# Reading an antibody interface with a Shigella pilotin

Our target is the type 3 secretion system pilotin of Shigella flexneri: CALKSSSNSEKEWHIVPVSKDYFSIPNDLLWSFNTTNKSINVYSKCISGKAVYSFNAGKFMGNFNVKEVDGCFMDAQKIAIDKLFSMLKDGVVLKGNKINDTILIEKDGEVKLKLIRGI

Our starting binder is an antibody Fv: VH: QVQLVQSGAEVKKPGASVKVSCKASGYTSRFDSIHWVRQAPGQGLEWMGYIILKYGLPKYNEKFKGKATMTSDTSASTAYMELSSLRSDDTAVYYCARARTSDDPFEYWGQGTTVTVSS VL: DIVMTQSPSTLSASVGDRVTITCKASQSVGPFLAWYQQKPGKAPKLLISDASTLQSGVPSRFSGSGSGTEFTLTISSLQPDDFATYFCQQYWSEPWTFGQGTKLEIK

Let's look at the site, a set of target strands and their neighboring loops. The heavy chain sits around Y43 and K45, the light chain lies over A51, V52 and N65, and both reach K50 and K67. Binder residues are always marked heavy or light, unmarked residues are the target's, and numbering is sequential along each chain.

Every structure and every effect on binding here is computed, not measured. Each candidate is built on the best design so far, our baseline, and compared with it.

## The heavy-chain loops

We begin with heavy K54G, which removes a CDR-H2 lysine that has no lasting contact with the target. The variant is predicted to bind far worse, and the model cannot place it reliably. Contacts don't explain this, though glycine may make the loop too flexible.

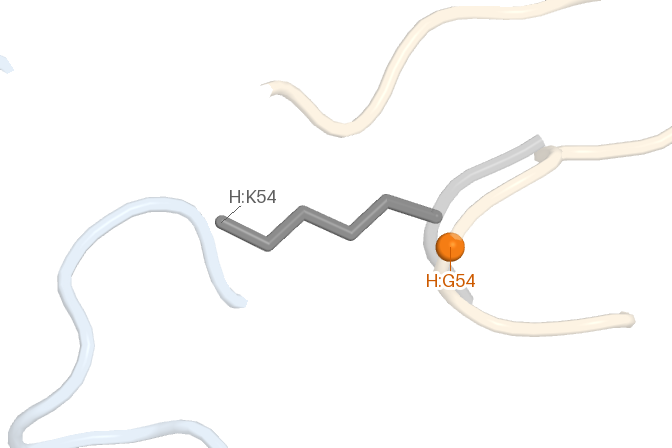
Heavy K54G, with the old binder overlaid on the new pose, the old side chain gray and the new orange; target residues, blue in close-ups, are too distant to draw here. Dashes in these pictures mark polar contacts in a single prediction; the description keeps to bonds found in a majority of the models.

Now take heavy F31H with heavy T101M. The CDR-H1 phenylalanine rests against D28, L30, Y43, S44 and K45, and the CDR-H3 threonine against Y43. Per the model, the pair probably lowers affinity. Methionine still meets Y43, but histidine keeps only Y43 and S44. Elsewhere, heavy R100 loses its hydrogen bond to Y43, while heavy R30 gains a salt bridge to E12. The smaller, more polar ring may cover this patch less well, but either edit could be responsible.

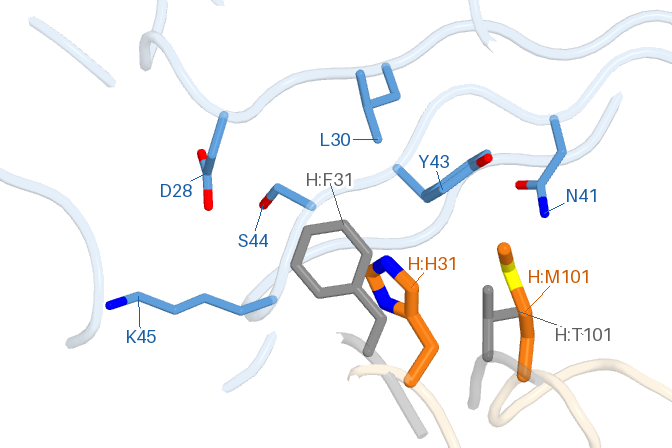
Heavy F31H and heavy T101M, with target D28, L30, N41, Y43, S44 and K45.

## The light-chain aromatics and CDR-H3

In CDR-L3, we try light W92F with light E94Y. The tryptophan lies against K50, A51 and N65, with a backbone hydrogen bond to N65, and the glutamate lies against K67. Once these edits are made, the binder is expected to grip far more loosely than the baseline does. No dependable pose emerges. A smaller ring and the loss of an acid beside a lysine are both plausible costs.

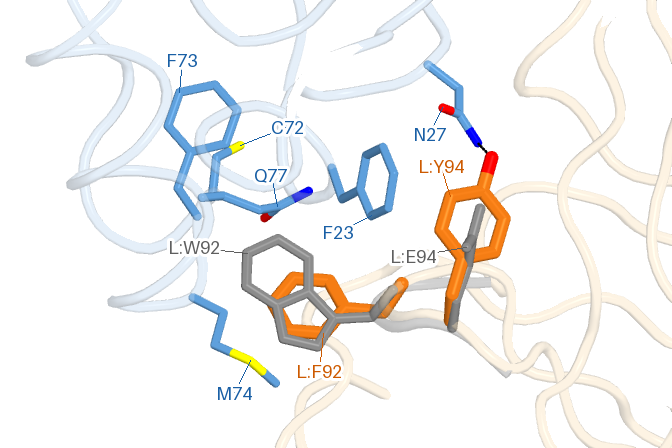
Light W92F and light E94Y, with the old binder overlaid on the new pose and target F23, N27, C72, F73, M74 and Q77.

The next candidate pairs light F32Y, at a CDR-L1 ring touching S39, K50 and A51, with light E94Y beside K67. This sequence binds far more loosely in the model, and its placement is uncertain. The added hydroxyl at light 32 may fit poorly, or light E94Y may hurt both this candidate and the previous one.

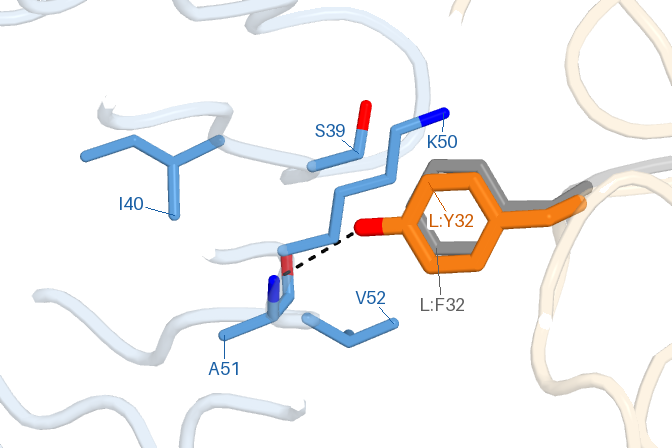
Light F32Y, with target S39, I40, K50, A51 and V52.

Consider heavy Y50V with heavy R100L. The tyrosine only grazes V69, whereas the arginine forms a salt bridge with E12 and a hydrogen bond to Y43. This variant is predicted to associate far less readily than the baseline, with no trustworthy pose. Leucine can make neither polar interaction, a likely cost, though shrinking the tyrosine may matter too.

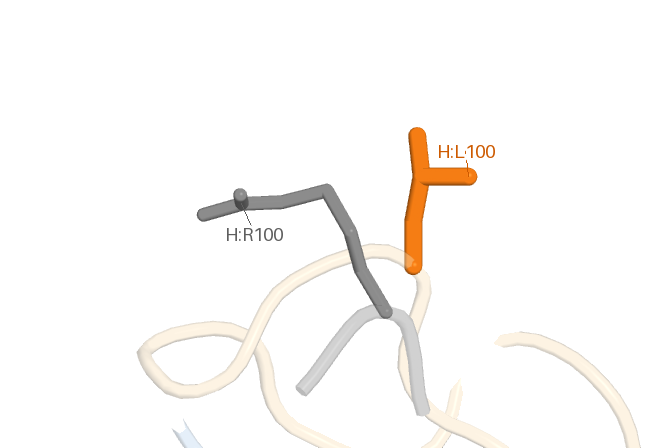
Heavy R100L, with the old binder overlaid on the new pose.

What about light W92L alone, replacing the tryptophan over K50, A51 and N65? The variant is computed to bind far worse and finds no clear position on the target. Here we can hold a single edit responsible. Leucine is hydrophobic too, so the broad, flat surface of tryptophan is probably what counts.

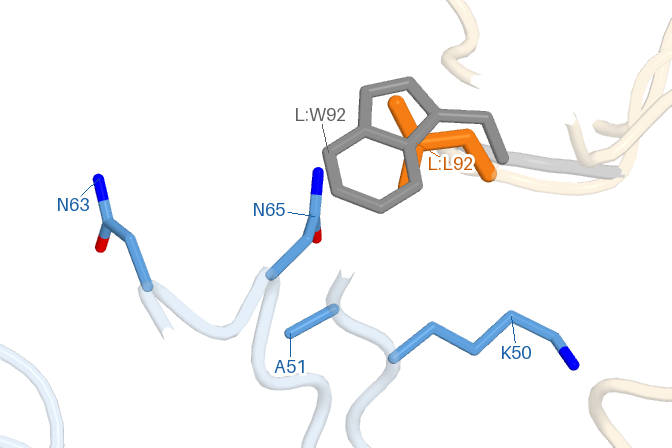
Light W92L, with target K50, A51, N63 and N65.

Next, heavy Y50F removes the hydroxyl from the ring grazing V69, and light E94D shortens the acid against K67. Per the model, these edits probably lower affinity sharply, and the pose is unresolved. The charge is unchanged, so the glutamate's reach or the tyrosine's hydroxyl may be important.

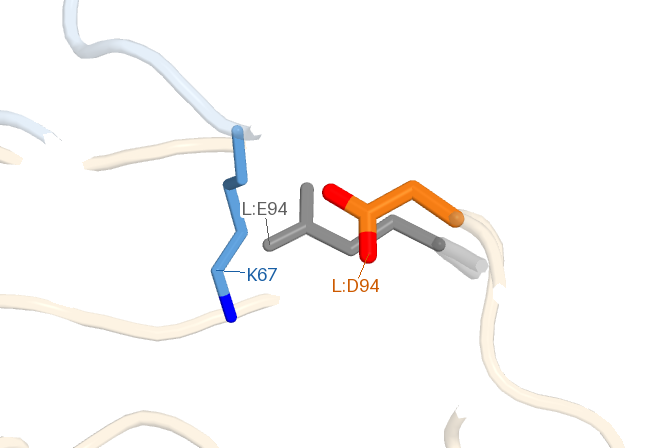
Light E94D, with target K67.

Now we combine heavy T101F, at the threonine against Y43, with light W96D, at a CDR-L3 tryptophan against K67. With both in place, the binder is expected to grip far more loosely than the baseline does. We have no reliable contacts to inspect. Phenylalanine may crowd Y43, or the short aspartate may suit its loop poorly.

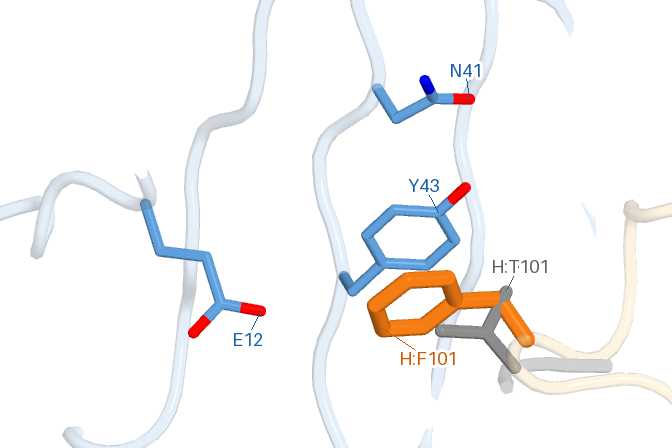
Heavy T101F, with target E12, N41 and Y43.

## Around target N65 and Y43

Still working from the starting design, we try heavy S29F with light S93D. The heavy serine, in CDR-H1, has no consistent contact, and the light serine, in CDR-L3, just brushes N65. This sequence is predicted to bind more tightly, and it becomes the baseline. Light D93 hydrogen-bonds to N65, heavy F29 finds no regular partner, and heavy D103 loses a backbone hydrogen bond to K50. A carboxylate is a good acceptor for an asparagine amide, which may explain the gain, but neither edit is tested alone.

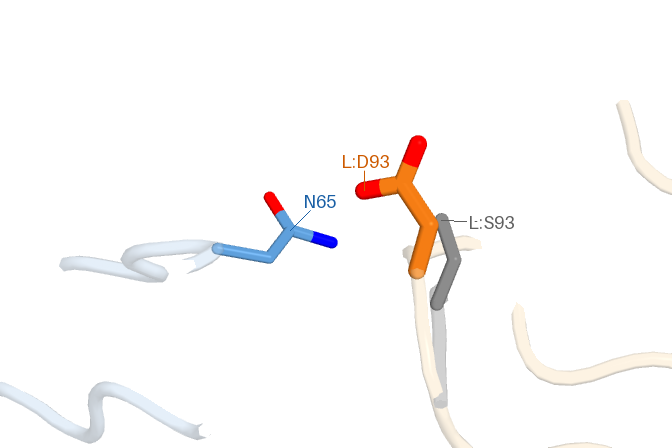
Light S93D, with target N65.

On that baseline come heavy T101M, against Y43, and light F32Q, replacing the ring on S39, K50 and A51. The modelled variant associates far less readily, without a convincing pose. Glutamine cannot supply an aromatic face, a plausible loss, although the methionine has now appeared in two weaker candidates.

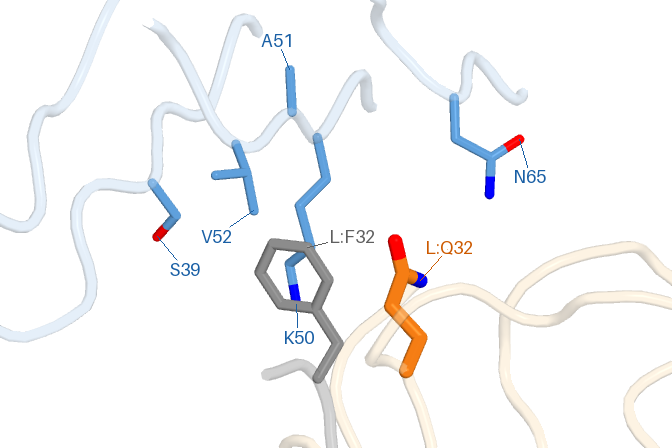
Light F32Q, with target S39, K50, A51, V52 and N65.

## Around target K45

In CDR-H2, we make heavy L57M and heavy K59D. The leucine leans on K45, while the lysine lies against E68 and hydrogen-bonds to its backbone. The variant is predicted to bind far worse. Methionine shifts to V69, aspartate only skims K67, and heavy D104 loses a salt bridge with K50. Aspartate cannot donate the lysine's hydrogen bond and may be repelled by E68, though leaving K45 could also contribute.

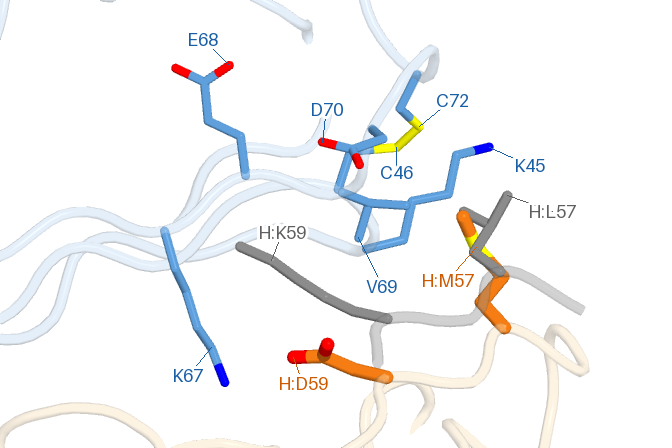
Heavy L57M and heavy K59D, with target K45, K67, E68, V69 and their neighbors.

Heavy Y55E with heavy L57D puts acids in place of two side chains resting on K45. Per the model, affinity probably falls steeply, and no pose is well supported. Lysine has a long hydrocarbon stem as well as a charge, and this one may prefer nonpolar cover to acidic neighbors.

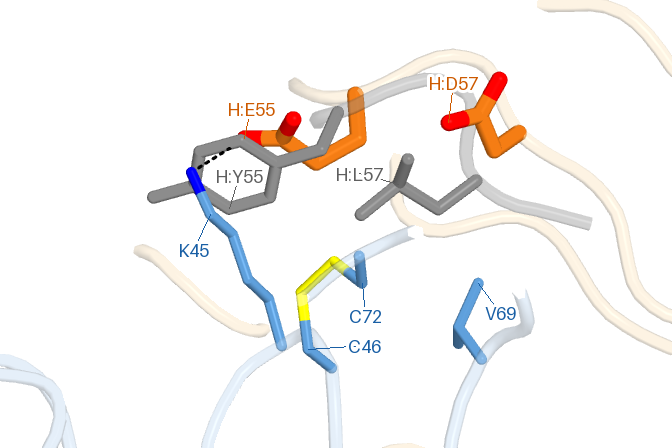
Heavy Y55E and heavy L57D, with target K45, C46, V69 and C72.

Then we have heavy I52F, enlarging a CDR-H2 residue that grazes K45, with light F32E, at the ring on S39, K50 and A51. Once both are made, the predicted grip is far looser than the baseline's, and the binder's position is unclear. An acid near K50 may be no substitute for packing, or the new ring may crowd CDR-H2.

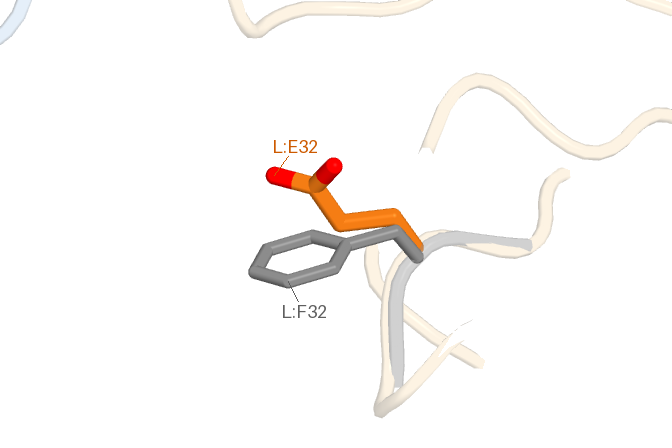
Light F32E, with the old binder overlaid on the new pose.

Heavy F31Y adds a hydroxyl to the ring now touching D28, Y43, S44 and K45. This sequence binds with about unchanged tightness in the model, so we keep the baseline. Tyrosine hydrogen-bonds to the backbone of D28 and covers L30, Y43, S44 and K45. The new bond may only repay the cost of taking the hydroxyl out of water.

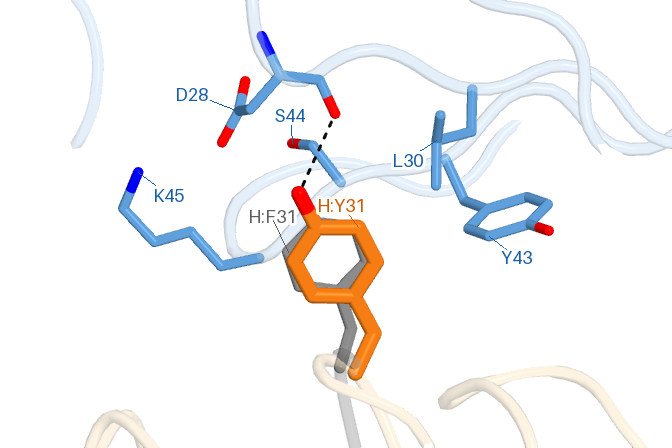
Heavy F31Y, with target D28, L30, Y43, S44 and K45.

## Around target V52 and K67

Now take heavy P58A with light G30Y. The CDR-H2 proline brushes V69, and the CDR-L1 glycine has no stable contact. The variant is expected to associate more readily than the baseline, and we carry both edits forward. Alanine makes no lasting contact, while tyrosine settles against V52. Heavy T101 gains a hydrogen bond to N41, and heavy D103 recovers its backbone bond to K50. Covering a hydrophobic valine probably helps, though removing proline could also let the heavy loops adjust.

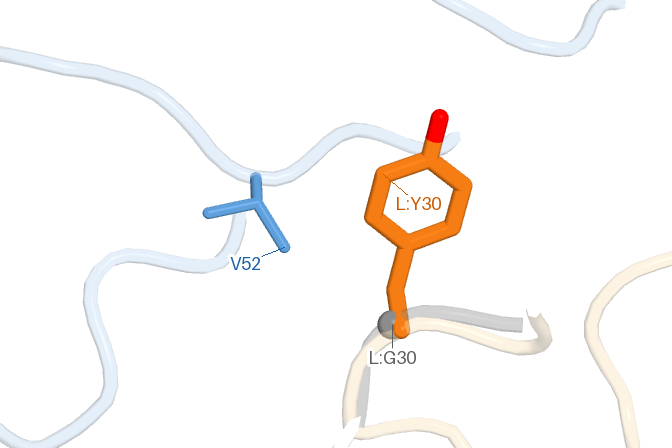
Light G30Y, with target V52.

Light W96E replaces a tryptophan that, in this baseline, only grazes K67. The variant is predicted to bind better, and we keep it. Glutamate makes no consistent contact, and heavy D103 loses its hydrogen bond to N41 and its packing against K67, so contacts don't explain the gain. Longer-range attraction to the target's lysines is possible. If so, the earlier light W96D candidate may suffer from its shorter acid, its partner edit or its different baseline.

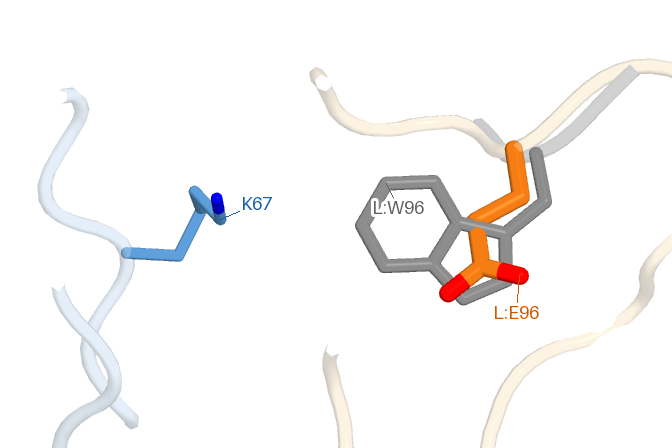
Light W96E, with target K67.

## The whole interface

The best design carries heavy S29F and heavy P58A with light G30Y, light S93D and light W96E. It is predicted to bind far better than the start, with a confidently modelled interface.

Here is its sequence: VH: QVQLVQSGAEVKKPGASVKVSCKASGYTFRFDSIHWVRQAPGQGLEWMGYIILKYGLAKYNEKFKGKATMTSDTSASTAYMELSSLRSDDTAVYYCARARTSDDPFEYWGQGTTVTVSS VL: DIVMTQSPSTLSASVGDRVTITCKASQSVYPFLAWYQQKPGKAPKLLISDASTLQSGVPSRFSGSGSGTEFTLTISSLQPDDFATYFCQQYWDEPETFGQGTKLEIK

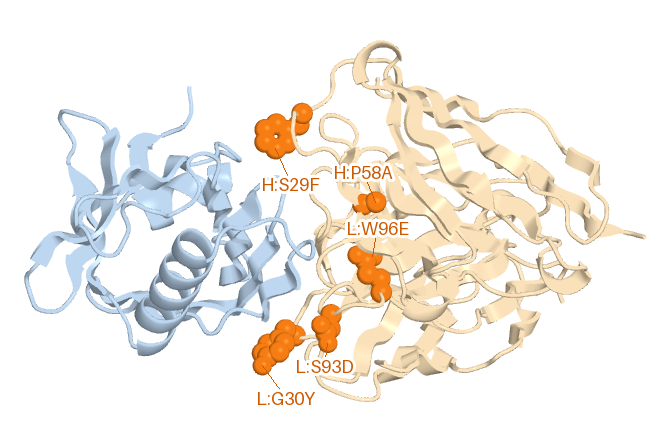
The final complex, with the target pale blue, the binder pale orange and side chains that differ from the start as orange spheres.

So what does this target want? The predictions favor broad aromatic and nonpolar cover. Heavy 31 takes phenylalanine or tyrosine over L30 and Y43, joined in the final model by heavy F29. Heavy Y55 and heavy L57 cover K45, light F32 and light W92 meet K50, and light Y30 covers V52.

Around that packing, the favored design has matched polar partners: heavy R100 with E12, heavy K59 with the E68 backbone, heavy T101 with N41, and light D93 with N65. Heavy D103, heavy D104 and light E94 bring acids to the K50 and K67 patch, and light 96 prefers glutamate to tryptophan. Most of these assignments rest on modelled contacts or paired edits, so hold them loosely.

The clearest predicted things to avoid are leucine at light 92 and glycine at heavy 54. The paired edits also argue against trading the packing on K45 or K50 for acids, or giving up the basic side chains at heavy 59 and heavy 100.